Lysine and arginine side chains crowd around exposed aromatic rings on this largely helical site of TnpA from Helicobacter pylori. A binder must cover the nonpolar surface without leaving the charged and polar groups unpaired. Ours is an antibody Fv, with each chain numbered sequentially. Every structure and outcome here is computed, and none comes from an experiment.

Target: MRKNHYPLRGYISTNRSKHNLKAHLILVCKYRKKLLQGDLNNFIKSVIDEIATQSHFIIIAMESDIDHLHLMVQYIPRMSISSIIAKIKQITTYRVWRDKRFIPLLQKHFWKEKLFGLMDFCLLYR

Starting design: VH: QVQLQQSGPRLVRPSQTLSLTCAISGDSVSASGVAWSWIRQSPSRGLEWLGRTYYNDSWLNDYAVSVKSRITVNPDTSRNQFTLQLNSVTPEDTALYYCARFAYSTGALDIWGQGTLVTVSS VL: QSALTQPASVSGSPGQSITISCTGTSSDVGDLKDLSWYQQHPDKAPKVLLYEVSKRASGVSSRFSGSKSGNTASLTISGLQAEDQADYHCSSVDIDIKWVFGGGTKLTVL

At the start, target Tyr94 lies against heavy Phe102 and Tyr104 and light Val93 and Ile97. Target Arg98 hydrogen-bonds to the CDR-H3 backbone and forms salt bridges with light Asp34 and Glu52. Each step mutates the best design so far and is compared with it.

Step 1 is heavy N56E, and predicted engagement of the target wanes. In CDR-H2, Asn56 hydrogen-bonds to target Lys30 and rests against Leu115. Glutamate could in principle pair with that lysine, but the variant has no reliable pose, so contacts cannot explain the loss.

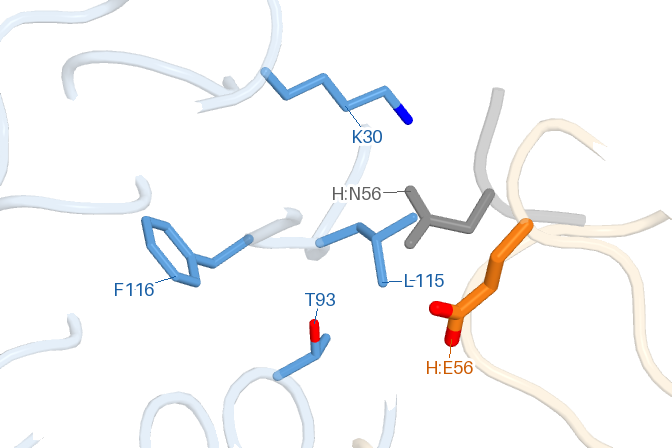
Heavy N56E, with the old side chain gray, the new one orange, and target Lys30, Thr93, Leu115 and Phe116 blue. Dashes in these pictures mark polar contacts in a single prediction; a bond that most other predictions lack is treated as absent in the text.

In step 2, our model estimates that heavy G107Y greatly diminishes binding. Gly107 of CDR-H3 just grazes target Arg98, and the variant cannot be placed with confidence. There may be no room for a ring here.

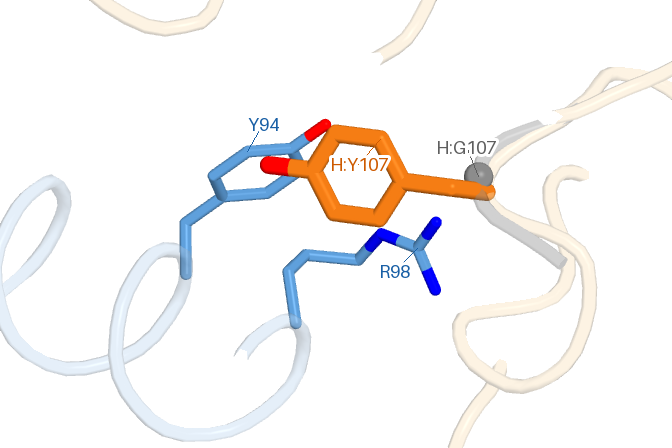
Heavy G107Y, laid onto the earlier pose, with target Tyr94 and Arg98.

Carrying heavy S32Y+Y104L and light E52H in step 3, the binder is severely impaired in predicted binding. Originally, heavy Ser32 touches target Leu115, heavy Tyr104 lies on Tyr94, and light Glu52 pairs with Arg98 and Lys100. Losing that negative charge is a plausible cost, but no dependable pose emerges and the three effects cannot be separated.

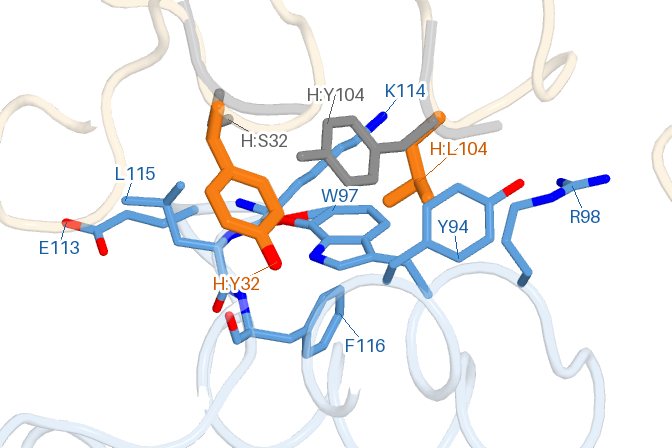
Heavy S32Y+Y104L, laid onto the earlier pose, with target Tyr94, Trp97, Arg98 and Leu115.

Step 4 is heavy G107H, and modelled engagement falls sharply. The glancing contact with target Arg98 again gives way to an uncertain pose. Two different rings now fare poorly, suggesting that the loop needs glycine's small size or its backbone freedom.

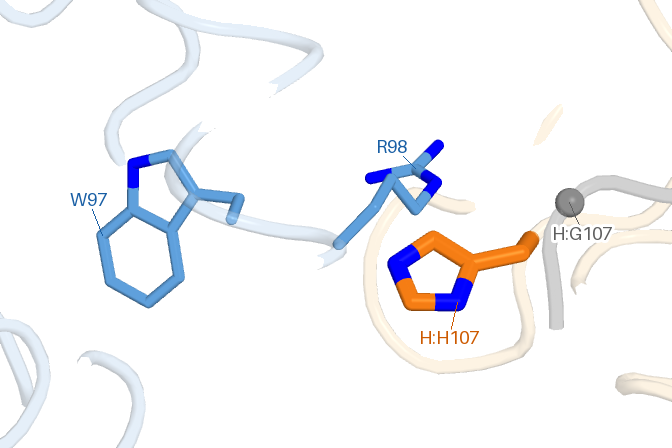
Heavy G107H with target Trp97 and Arg98.

For step 5, our model estimates that heavy G107Q with light D34W+E52Y greatly weakens binding. Both acids that pair with target Arg98 become neutral aromatics, and light Asp34 is also a hydrogen-bond partner of target Tyr94. The new contacts are uncertain, and either the lost charges or the replaced glycine could be responsible.

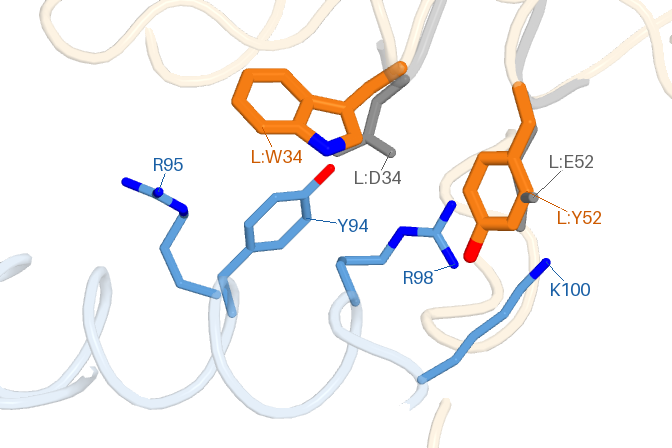
Light D34W+E52Y, laid onto the earlier pose, with target Tyr94, Arg95, Arg98 and Lys100.

With heavy G33S and light K33A+D34L in step 6, the binder is expected to bind far less well. Heavy Gly33 only brushes target Lys114. Removing light Lys33 should ease repulsion from target Arg95, but leucine cannot reproduce the polar bonds of light Asp34. That loss may dominate, though there is no trustworthy pose to check.

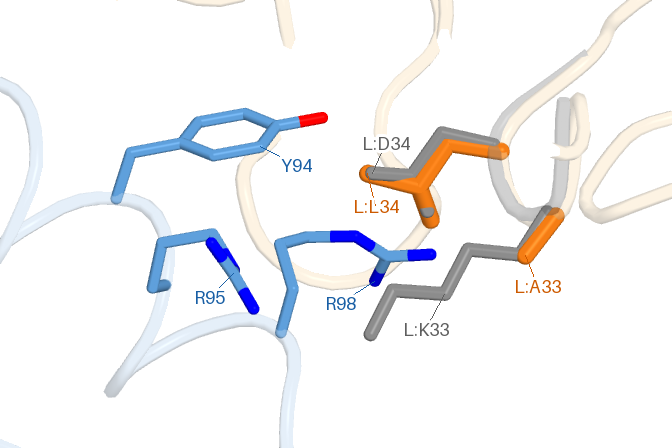
Light K33A+D34L, laid onto the earlier pose, with target Tyr94, Arg95 and Arg98.

Step 7 combines heavy N56H+Y104H with light D96E, and predicted engagement drops steeply. The original residues contact target Lys30, Tyr94 and Lys87, respectively. Histidine offers less packing surface than tyrosine, and glutamate holds its charge farther out than aspartate, but without a settled pose the cause stays open. The starting design remains the best so far.

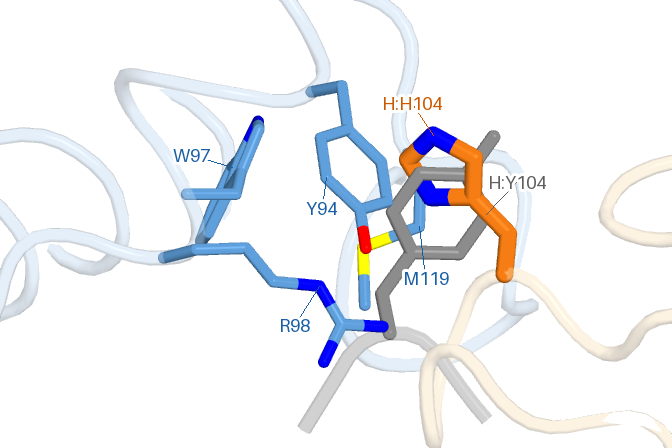
Heavy Y104H with target Tyr94, Trp97, Arg98 and Met119.

In step 8, our model estimates that heavy S32G+N56L+S105Q boosts binding. Heavy positions 32 and 56 give up their packing against target Leu115. The new leucine also loses the hydrogen bond to target Lys30, only skimming that residue, Lys89, Thr93 and Asp120. Heavy Gln105 keeps the bond to target Arg98, which uses the binder's backbone. Meanwhile heavy Asp57 gains a salt bridge to target Lys89, which may explain the benefit, although no single mutation can be credited. All three are carried forward.

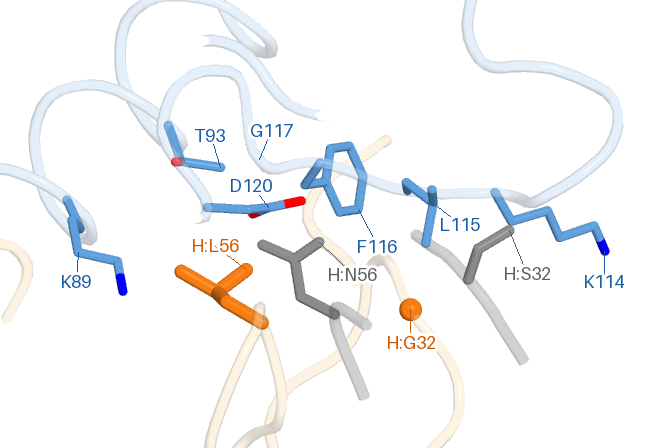
Heavy S32G+N56L with target Lys89, Thr93, Leu115, Phe116 and Asp120.

Carrying heavy Y54N in step 9, the binder is greatly improved in predicted binding. In CDR-H2, tyrosine both presses against target Gln90 and hydrogen-bonds to it, whereas asparagine keeps only the hydrogen bond. Heavy Leu60 now packs against target Gln90, and heavy Tyr104 against target Trp97. The smaller side chain probably lets its neighbours settle closer while preserving the polar link. This variant becomes the best design so far.

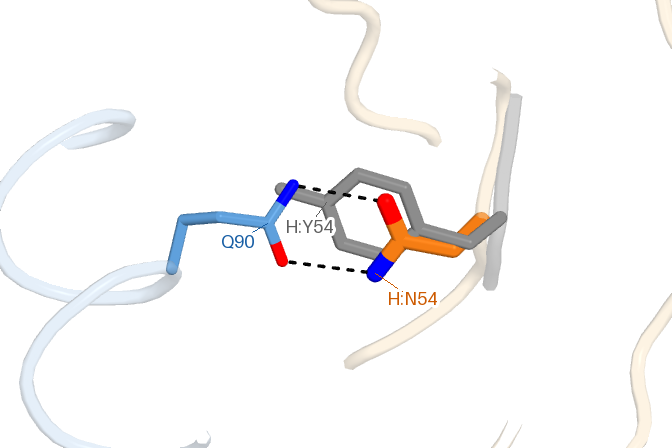
Heavy Y54N with target Gln90.

Step 10 is heavy N54Y+D57S+Y104F+Q105S, and computed engagement wanes sharply. The ring returns to target Gln90, and heavy Ser57 trades the Lys89 salt bridge for a hydrogen bond to target Asp120. Heavy Phe104, lacking a hydroxyl, loses tyrosine's bond to Gln90 and also leaves target Thr93 and Trp97. The pose shifts, so the damage may be shared among several changes.

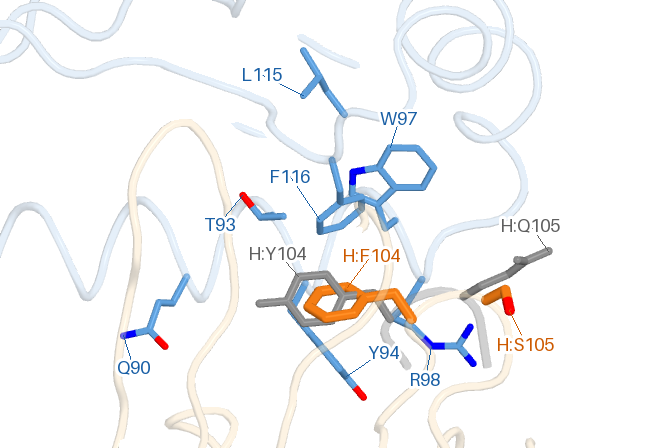
Heavy Y104F+Q105S with target Gln90, Tyr94, Trp97, Arg98 and Phe116.

For step 11, our model estimates that heavy N54Y+F102L+Q105S with light D96N greatly diminishes binding. Heavy Tyr54 meets target Gln90 without a hydrogen bond, heavy Leu102 loses hold of target Tyr94, and light Asn96 gives up the salt bridge to target Lys87. Given step 9, the restored tyrosine is a likely contributor.

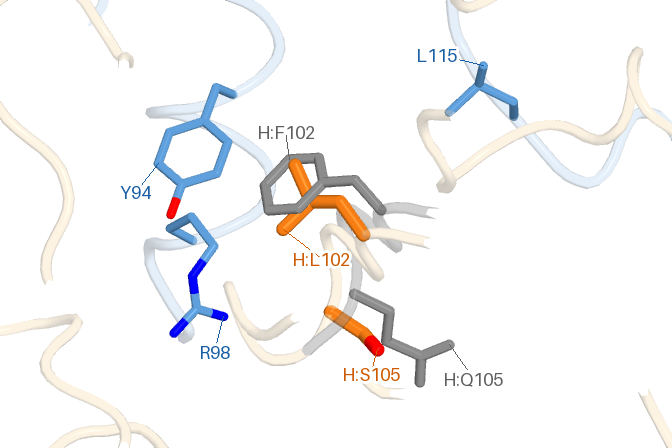
Heavy F102L+Q105S with target Tyr94, Arg98 and Leu115.

Bearing heavy G33N+D57T+L60W and light E52Y in step 12, the binder is strongly impaired in modelled binding. Heavy Asn33 gains packing against target Phe116, and heavy Trp60 covers Ala86 and Gln90 as leucine does. However, heavy Thr57 reduces the salt bridge with target Lys89 to a hydrogen bond, and light Tyr52 touches Arg98 without pairing with it or Lys100. Added bulk seems a poor substitute for complementary charge.

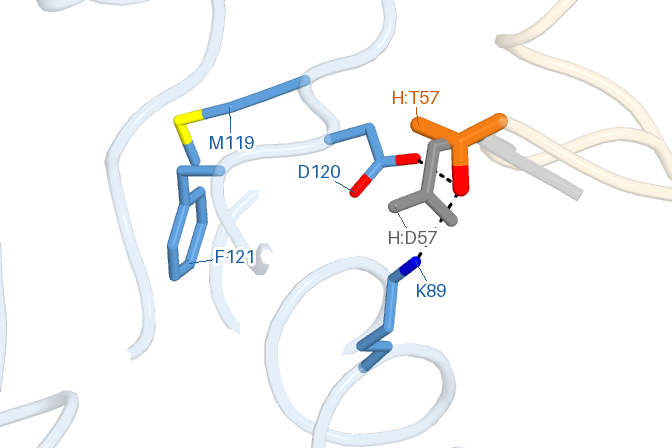
Heavy D57T with target Lys89, Met119, Asp120 and Phe121.

Step 13 is heavy G33Y+R52L+L60W, and predicted engagement is much weaker. Heavy Tyr33 reaches target Phe116, heavy Leu52 loses arginine's faint touch on Gln90, and heavy Trp60 lies on Ala86 and Lys89 instead of Ala86 and Gln90. Target Gln90 also loses hydrogen bonds from heavy Asp62 and Tyr104, so the fit around it may be disturbed.

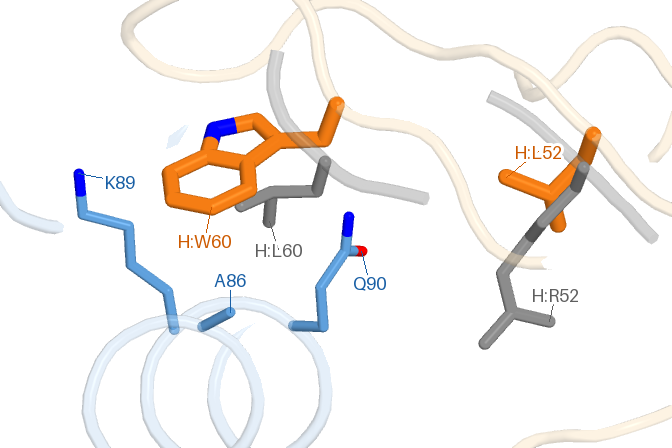
Heavy R52L+L60W with target Ala86, Lys89 and Gln90.

In step 14, our model estimates that heavy N54E+F102E with light I95L+D96N strengthens binding. Heavy Glu54 keeps the hydrogen bond to target Gln90, while heavy Glu102 gives up the contact with Tyr94. In CDR-L3, Leu95 still rests on target Gln54, and light Asn96 exchanges the Lys87 salt bridge for a hydrogen bond to that glutamine.

Elsewhere, heavy Leu56 gains packing against target Gln90 and Cys122, and heavy Asp57 against Leu124, although some hydrogen bonds to Gln90 and Arg98 disappear. Broader CDR-H2 packing and a more negative binder facing a basic site may outweigh the losses. All four mutations are kept, with their separate effects unresolved.

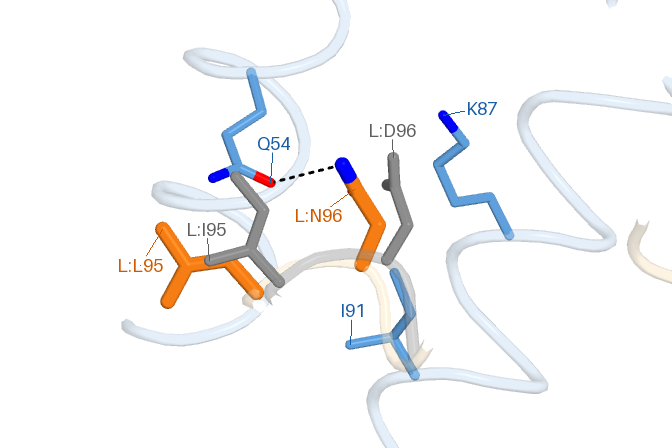
Light I95L+D96N with target Gln54, Lys87 and Ile91.

Carrying heavy L60Y and light E52Y+K55E+N96S in step 15, the binder is predicted to bind far more weakly. Light Glu55 turns a repulsion from target Lys100 into a salt bridge, and heavy Tyr60 hydrogen-bonds to Lys89. Against this, light Tyr52 forfeits the bridges to target Arg98 and Lys100, and light Ser96 loses the bond to Gln54. The pose shifts and CDR-H2 lets go of target Cys122. The new pairings apparently cannot repay these losses.

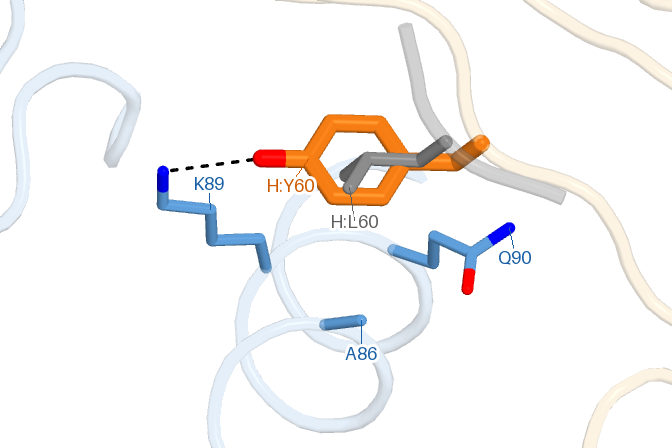
Heavy L60Y with target Ala86, Lys89 and Gln90.

Step 16 is heavy Y104L, and predicted engagement persists about unchanged. Leucine retains the packing against target Tyr94 and Trp97 and the backbone bond to Arg98, leaving Thr93 but lying against Arg98 and Met119. An aliphatic side chain thus seems sufficient here. This hints that the other mutations drive the loss in step 3, though the background differs. The best design so far keeps tyrosine.

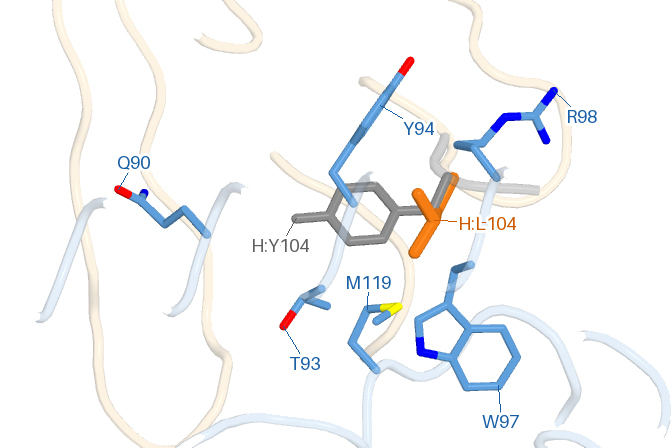
Heavy Y104L with target Thr93, Tyr94, Trp97, Arg98 and Met119.

For step 17, our model estimates that heavy L56Q+D57R+R101F greatly reduces binding. Heavy Gln56 hydrogen-bonds to target Thr93 and, through backbone, to Lys89, but lacks leucine's packing against Lys89, Gln90 and Cys122. Heavy Arg57 loses the Lys89 salt bridge and the contacts with target Cys122 and Leu124. Charge reversal beside a lysine is a likely cost. Heavy position 101 has no stable target contact in either form, though it could affect loop shape.

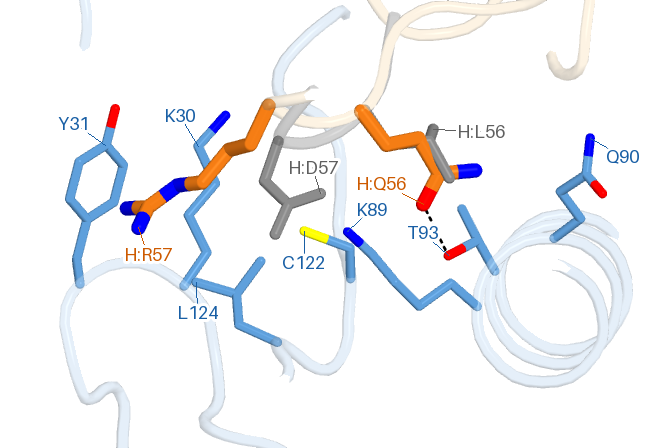
Heavy L56Q+D57R with target Lys89, Gln90, Thr93, Cys122 and Leu124.

The best design overall is that of step 14, which is predicted to bind far better than the start and has a confidently modelled interface. It differs from the start by heavy S32G+Y54E+N56L+F102E+S105Q and light I95L+D96N.

Final design: VH: QVQLQQSGPRLVRPSQTLSLTCAISGDSVSAGGVAWSWIRQSPSRGLEWLGRTEYLDSWLNDYAVSVKSRITVNPDTSRNQFTLQLNSVTPEDTALYYCAREAYQTGALDIWGQGTLVTVSS VL: QSALTQPASVSGSPGQSITISCTGTSSDVGDLKDLSWYQQHPDKAPKVLLYEVSKRASGVSSRFSGSKSGNTASLTISGLQAEDQADYHCSSVDLNIKWVFGGGTKLTVL

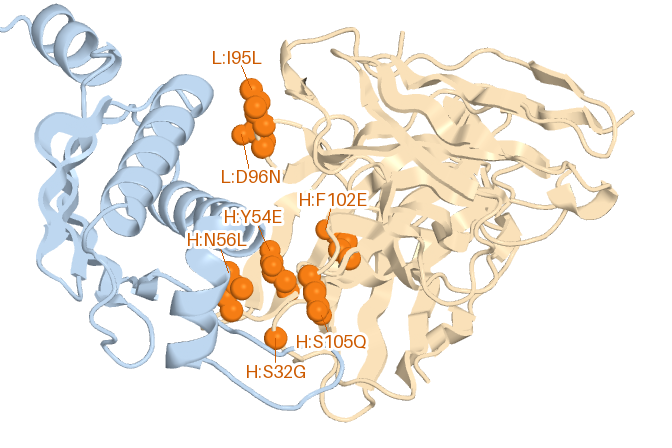
The whole final complex, with the target pale blue, the binder pale orange, and side chains that differ from the start as orange spheres.

Against this target, the predictions favor acids facing the basic residues: light Asp34 and Glu52 at target Arg98, the latter also reaching Lys100, and heavy Asp57 at Lys89. The backbone of heavy positions 104 and 105 further holds Arg98. Target Gln90 is best served by a hydrogen-bonding side chain smaller than tyrosine at heavy 54, such as asparagine or glutamate.

Nonpolar packing surrounds these polar links. Heavy Leu56 and Leu60 cover the helix around target Lys89 and Gln90, tyrosine or leucine at heavy 104 covers Tyr94 and Trp97, and light Val93 and Ile97 also lie against Tyr94. Light Leu95 and Asn96 give target Gln54 both packing and a hydrogen bond.

The predictions disfavor rings at heavy 107, tyrosine at heavy 54 and, in the starting design, glutamate at heavy 56. Replacing the acids at light 34, light 52 or heavy 57, or putting an aromatic at heavy 60, also looks costly, although that evidence comes only from combined mutations.